# Replacements in a nanobody against a hemerythrin family protein

The target was a hemerythrin family protein from Geobacteraceae.

Target sequence: MSMQWTSDLATGVAEIDNQHKEIFARFDRLFNACSEGKGKEEVLRLLLFLQDYVKEHFSAEERLQLREAYPQYAEHKAQHASFIAEVERLACEFAAEGATLPLVIKTNKTLSSWLVQHISKTDMAFAGYLRSQA

Starting nanobody, numbered sequentially along the chain: QVQLQESGGGLVQPGGSLRLSCAASGSISSKNAMGWYRQTPGNQRELVATINDDGETYYADSLKGRFTISRENAENTVYLQMNSLKPEDTAIYYCKYVVRIGPYLSAVYWGQGTQVTVSS

All structures and effects reported here came from computational prediction rather than measurement.

## Round 1

For K31Y, Y58R, R100K and P103A together, predicted binding was far lower than for the starting nanobody, which remained the template. Tyr58 had rested against target Leu66 and Arg67, while Arg100 had contacted target Pro71 and Gln72 and formed a salt bridge with Glu75. The variant could not be placed reliably, and no single replacement could be blamed.

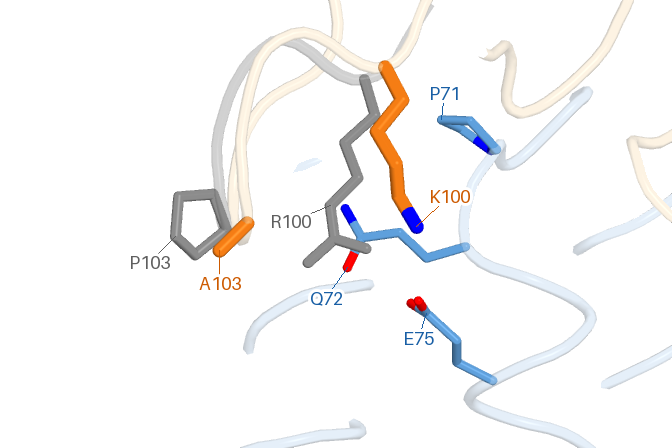
R100K and P103A laid onto the earlier pose, with old side chains gray, new ones orange, and target Pro71, Gln72 and Glu75 blue. These views use one predicted model apiece and draw its polar contacts as dashes; some don't hold up in repeat predictions, and the text doesn't count them.

## Round 2

According to the prediction, the K96I variant bound far worse than the template. Lys96, in CDR3, had hydrogen-bonded to target Gln133. Isoleucine has neither the reach nor the amino group for that bond, which may explain why no dependable complex emerged.

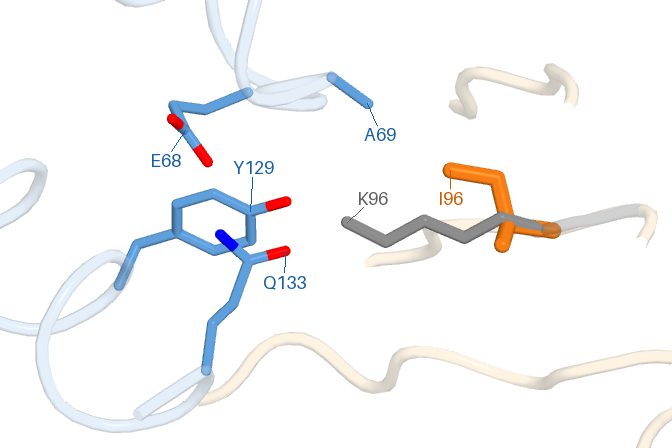
K96I laid onto the earlier pose, with target Glu68, Ala69, Tyr129 and Gln133.

## Round 3

Y58G probably impaired binding severely, as modelled. Glycine removed the CDR2 ring that had covered target Leu66 and Arg67, and the nanobody's placement became uncertain. The lost aromatic packing was a plausible cause, and may also have mattered in round 1.

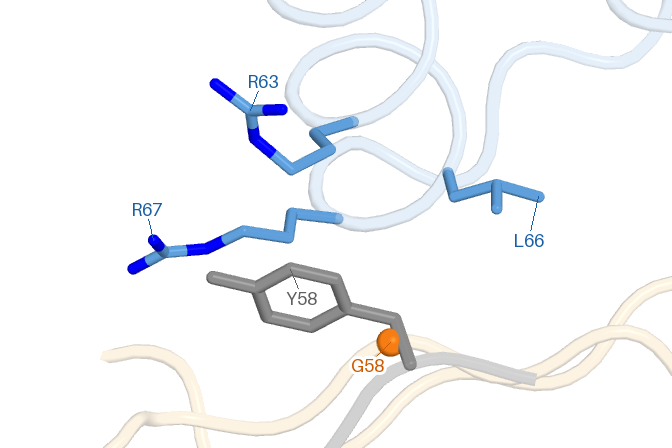
Y58G beside target Arg63, Leu66 and Arg67.

## Round 4

For S106A, predicted affinity was badly compromised. Ser106, in CDR3, had sat against target Pro71 and Tyr129, whereas the variant had no convincing fit. Alanine removes only a hydroxyl, and those packing contacts did not explain so large a loss.

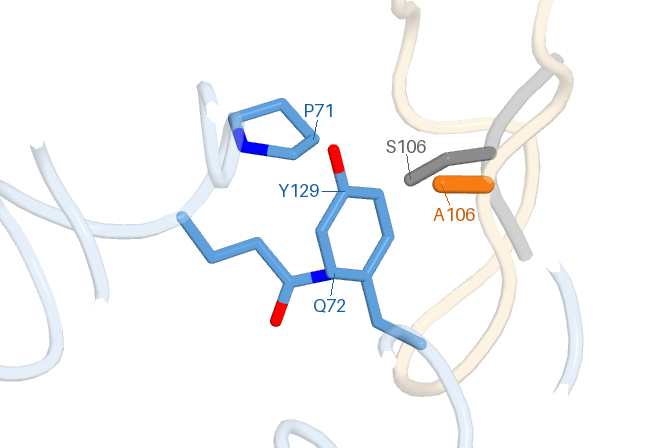
S106A with target Pro71, Gln72 and Tyr129.

## Round 5

Binding was computed for N32V, A33L, E56Q and P103K, which together hurt it greatly and left the pose unresolved. Ala33 had touched target Ala69, and Glu56 had lain against target Tyr73 while pairing with Lys77. Leucine may have crowded the first site, and neutral glutamine could not keep the salt bridge, but their effects were not separated.

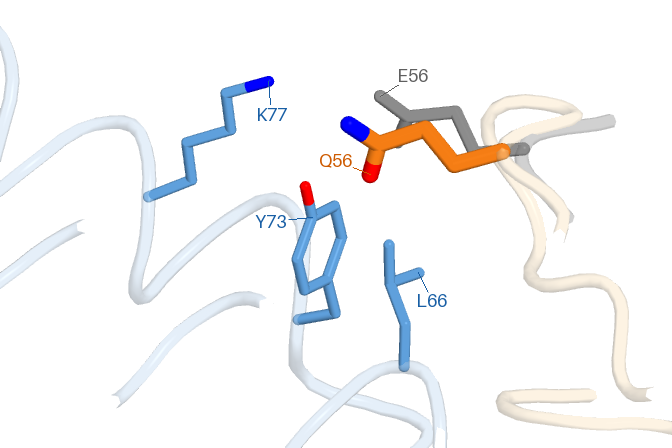
E56Q laid onto the earlier pose, with target Leu66, Tyr73 and Lys77.

## Round 6

For A33V, modelled binding was much lower. The methyl group of Ala33, in CDR1, had fitted against target Ala69, but valine yielded no trustworthy pose. The space seemed too tight for a branched side chain.

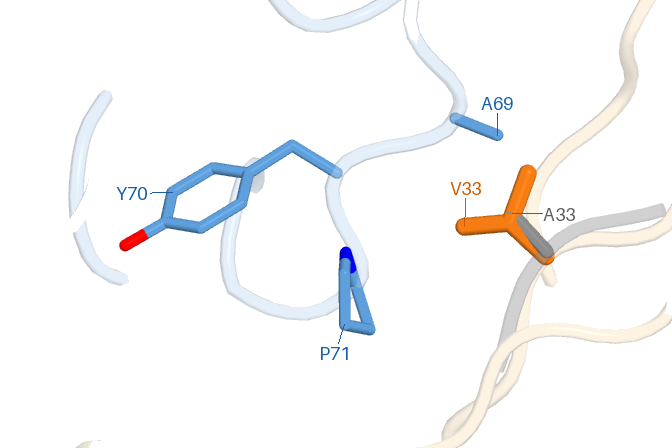
A33V beside target Ala69, Tyr70 and Pro71.

## Round 7

The V108T variant was predicted to bind better than the template, and took its place. Val108, in CDR3, had only grazed target Gln133. Threonine, similar in shape but carrying a hydroxyl, hydrogen-bonded to that amide, a likely source of the gain. Binder Asn52 also settled against target Tyr73.

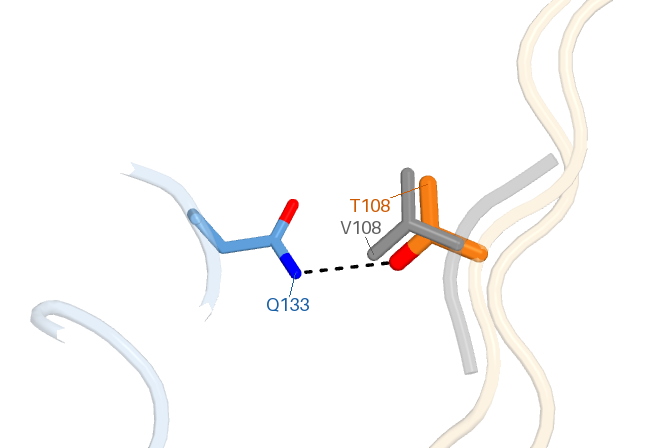
V108T beside target Gln133.

## Round 8

R100A probably improved binding, by the prediction, and was carried forward with V108T. Arg100, in CDR3, had contacted target Gln72 and paired with Glu75. Alanine gave up that salt bridge but lay against target Pro71 and Gln72, and the backbone of binder Gly102 gained a hydrogen bond to Gln72. The shorter side chain may have let the loop sit more snugly.

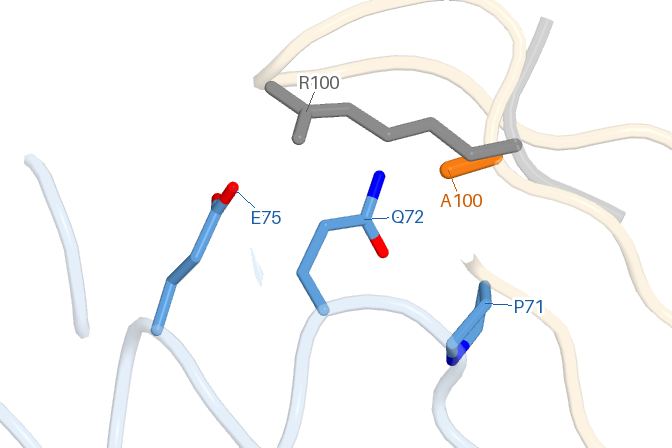
R100A with target Pro71, Gln72 and Glu75.

## Round 9

For P103R, expected affinity was essentially unaltered, so the template stayed. Proline and arginine alike only brushed target Gln72, suggesting that this CDR3 side chain contributed little.

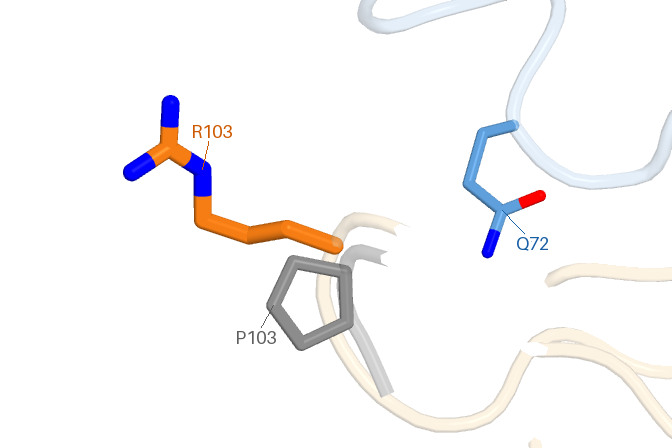
P103R near target Gln72.

## Round 10

Binding was modelled for L105K, which neither helped nor hurt appreciably and was not kept. Both residues hydrogen-bonded to target Gln72 through the CDR3 backbone, a contact that apparently did not need the leucine side chain.

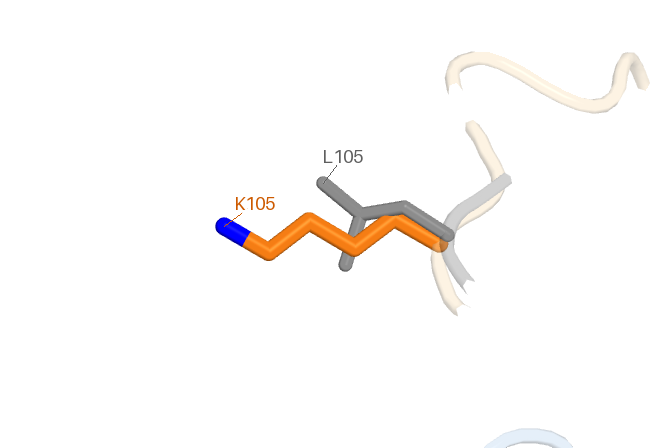
L105K, with no target residue close enough to draw.

## Round 11

For N52T, predicted binding was about steady, and the template was retained. Threonine preserved this CDR2 position's packing against target Leu66 and Tyr73. Binder Thr50 and Asp54 gained contacts with target Ala69 and Ala74, respectively, while binder Leu47 left target Arg67 and binder Glu56 lost its hydrogen bond to Tyr73. These shifts may have cancelled out.

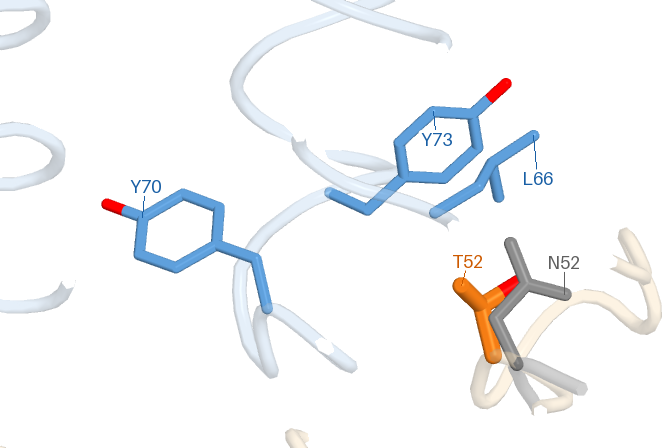
N52T with target Leu66, Tyr70 and Tyr73.

## Round 12

According to the prediction, the variant with A33L, E56N, T57V and P103Y bound far worse than the template, with no reliable placement. Thr57 and Pro103 had been marginal to the interface. As in round 5, added bulk beside target Ala69 and lost charge opposite target Lys77 were the likelier causes, though neither was isolated.

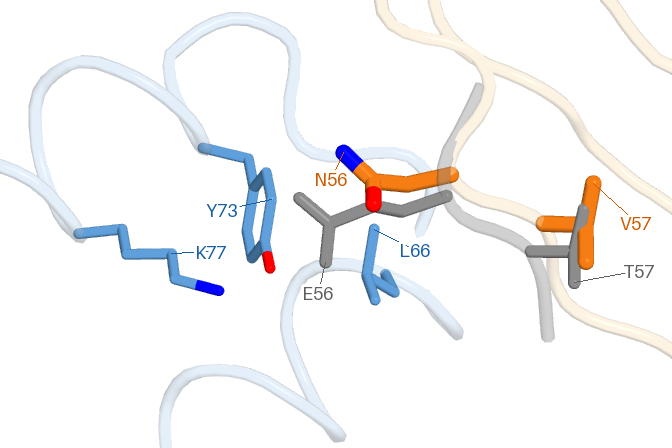
E56N and T57V with target Leu66, Tyr73 and Lys77.

## Round 13

Together, D54E, V98I, V99I and A100Y probably impaired binding heavily, as computed. Ile98 still met target Pro71 and Tyr129, and Tyr100 still met Pro71 and Gln72. Binder Thr50 and Tyr104 even gained contacts with target Ala69 and Met124. However, binder Gly102 lost its backbone bond to Gln72, and binder Asn52 and Tyr58 parted from target Tyr73 and Arg63, respectively. The bulkier CDR3 may have shifted the nanobody's seating.

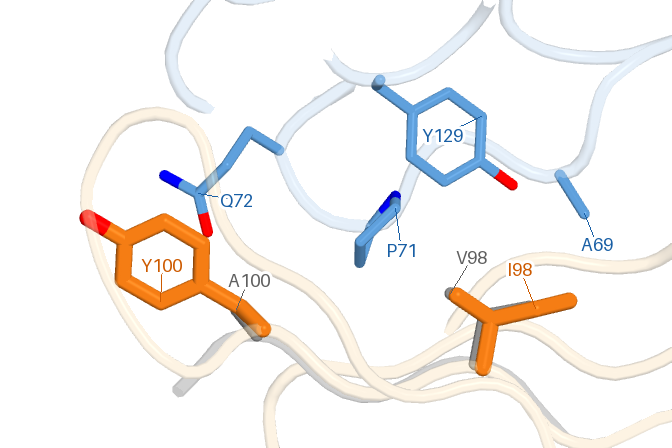
V98I and A100Y with target Ala69, Pro71, Gln72 and Tyr129.

## Round 14

For L105I, computed affinity was roughly unaltered, and the replacement was dropped. Binder positions 105 and 102 lost their backbone hydrogen bonds to target Gln72, and binder Leu47 moved off target Arg67. The backbone of binder Pro103 bonded to Gln72 instead, perhaps compensating.

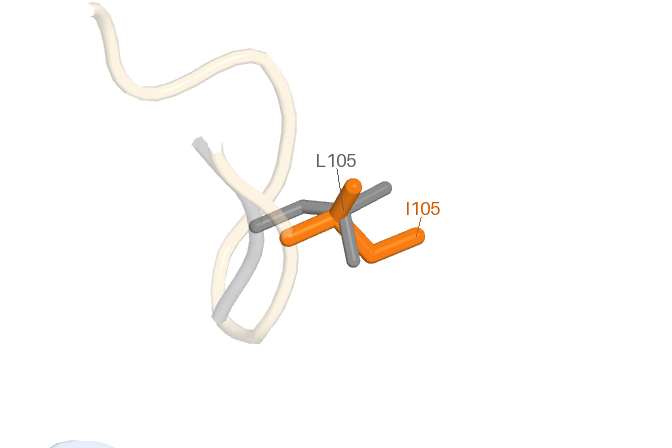
L105I, with no target residue within drawing distance.

## Round 15

Binding was predicted for K31T, V98A, V99K and L105G, which together helped it, and all entered the template. Lys31, in CDR1, had by then formed a salt bridge with target Glu75, whereas Thr31 leaned on target Gln72. Ala98 kept valine's contacts with target Pro71 and Tyr129, position 99 stayed peripheral, and Gly105 retained the backbone bond to Gln72.

Binder Lys96 gained hydrogen bonds to target Tyr129 and the Glu68 backbone, and binder Thr50 reached target Ala69, although binder Ala100 lost touch with Pro71. Smaller side chains may have allowed a closer approach, but the credit belonged to the set.

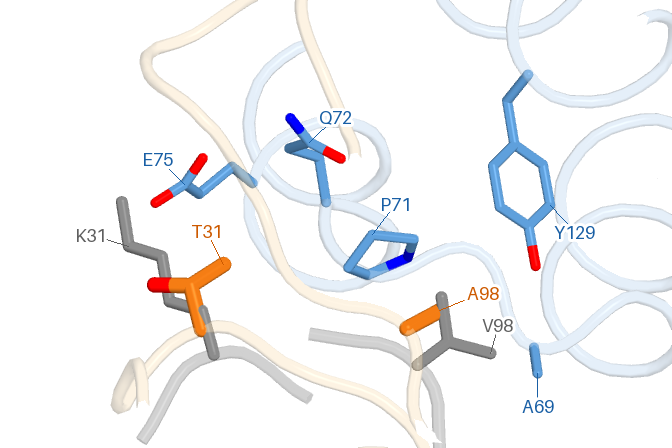
V98A and K31T with target Ala69, Pro71, Gln72, Glu75 and Tyr129.

## Round 16

For A33V on the updated template, expected binding was far lower. Valine still touched target Ala69, but binder Thr31 came away from target Gln72 and binder Ala98 from target Tyr129. The extra bulk appeared to prop the surfaces apart, consistent with round 6.

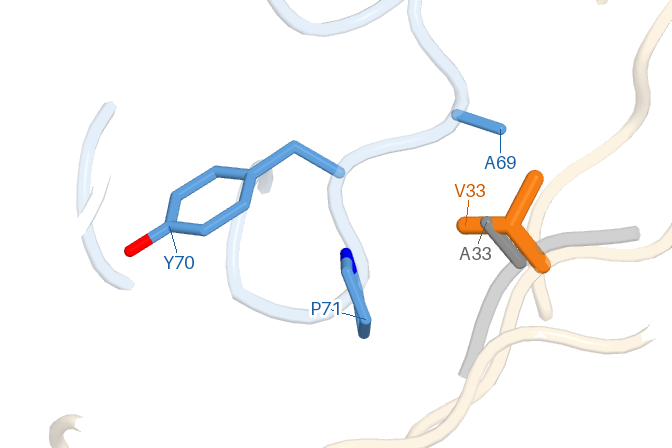
A33V with target Ala69, Tyr70 and Pro71.

## Round 17

As modelled, the T57I variant bound about as well as the template, which was kept. Either CDR2 residue only skimmed target Leu66, so the more hydrophobic side chain presumably had little to bury itself against.

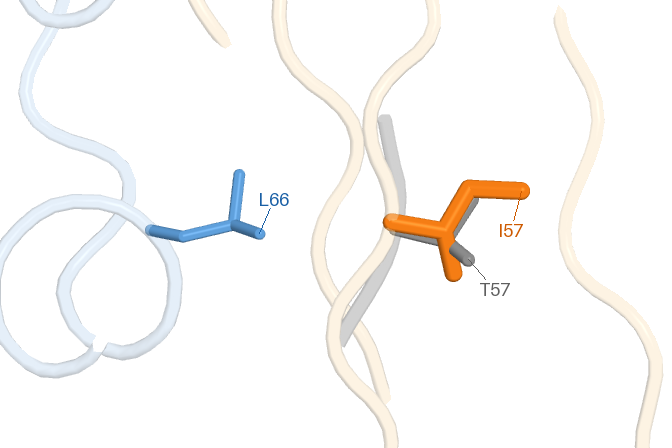
T57I near target Leu66.

## Round 18

Together, T31L, N52D, T57G and A98L probably impaired binding severely, judging by the prediction, and the nanobody adopted a different pose. Thr31, Asn52 and Ala98 had engaged the target's Tyr70 to Tyr73 stretch and Tyr129. Now Leu31 met target Leu44, Arg45 and Leu48, and Leu98 met target Leu48 and Asp52. The binder's own Asp52 paired with target Arg26 and Arg29 but lay near the like-charged Glu42. Which replacement drove the move was unclear.

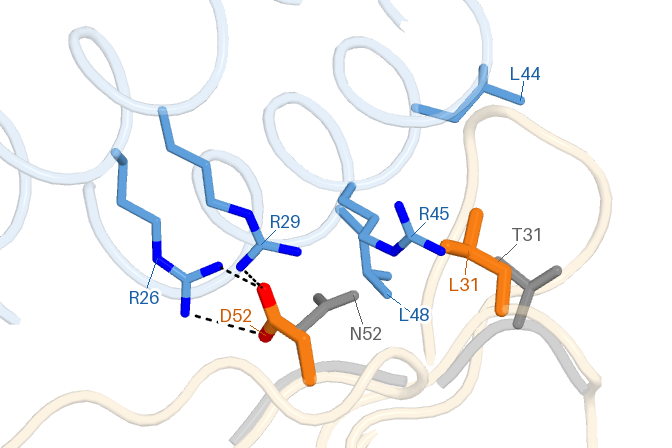
N52D and T31L with the old binder laid onto the new pose, beside target Arg26, Arg29, Leu44, Arg45 and Leu48.

## Final design and target preferences

The best design came from round 15 and carried K31T, V98A, V99K, R100A, L105G and V108T. It was predicted to bind far better than the start, with a confidently modelled interface.

Final sequence: QVQLQESGGGLVQPGGSLRLSCAASGSISSTNAMGWYRQTPGNQRELVATINDDGETYYADSLKGRFTISRENAENTVYLQMNSLKPEDTAIYYCKYAKAIGPYGSATYWGQGTQVTVSS

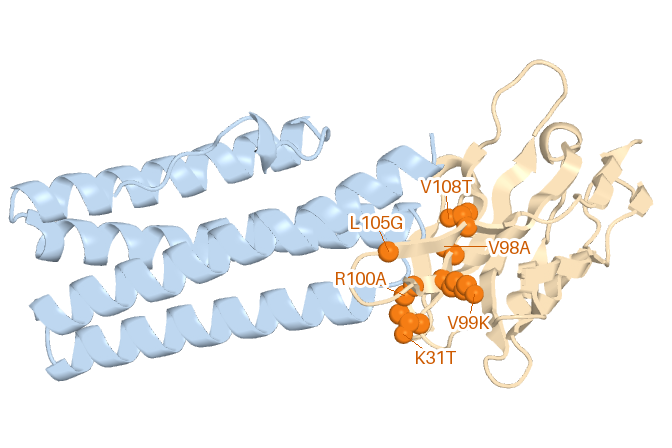
The final complex, with the target pale blue, the binder pale orange and side chains differing from the start as orange spheres.

The predictions favored a close fit around the target's Ala69 to Gln72 loop. That meant alanine at binder position 33, alanine over arginine at 100, and possibly a small residue at 98, which was never changed alone. The CDR3 backbone at 102 and 105 supplied hydrogen bonds to target Gln72.

On the neighboring helices, they favored aromatic Tyr58 across target Arg63, Leu66 and Arg67, the long donor Lys96 reaching target Glu68, Tyr129 and Gln133, and hydroxyl-bearing Thr108 beside Gln133. Small polar Thr50 and Asn52 bonded to the target backbone. Acidic Glu56 paired with target Lys77, though its individual value was untested, whereas salt bridges to target Glu75 appeared dispensable.

Binder positions 52, 57, 103 and 105 tolerated the single replacements tried, without gain. The predictions argued against enlarging Ala33, removing the Tyr58 ring, making Lys96 hydrophobic or trimming Ser106 to alanine, and, less certainly, against adding bulk around target Pro71.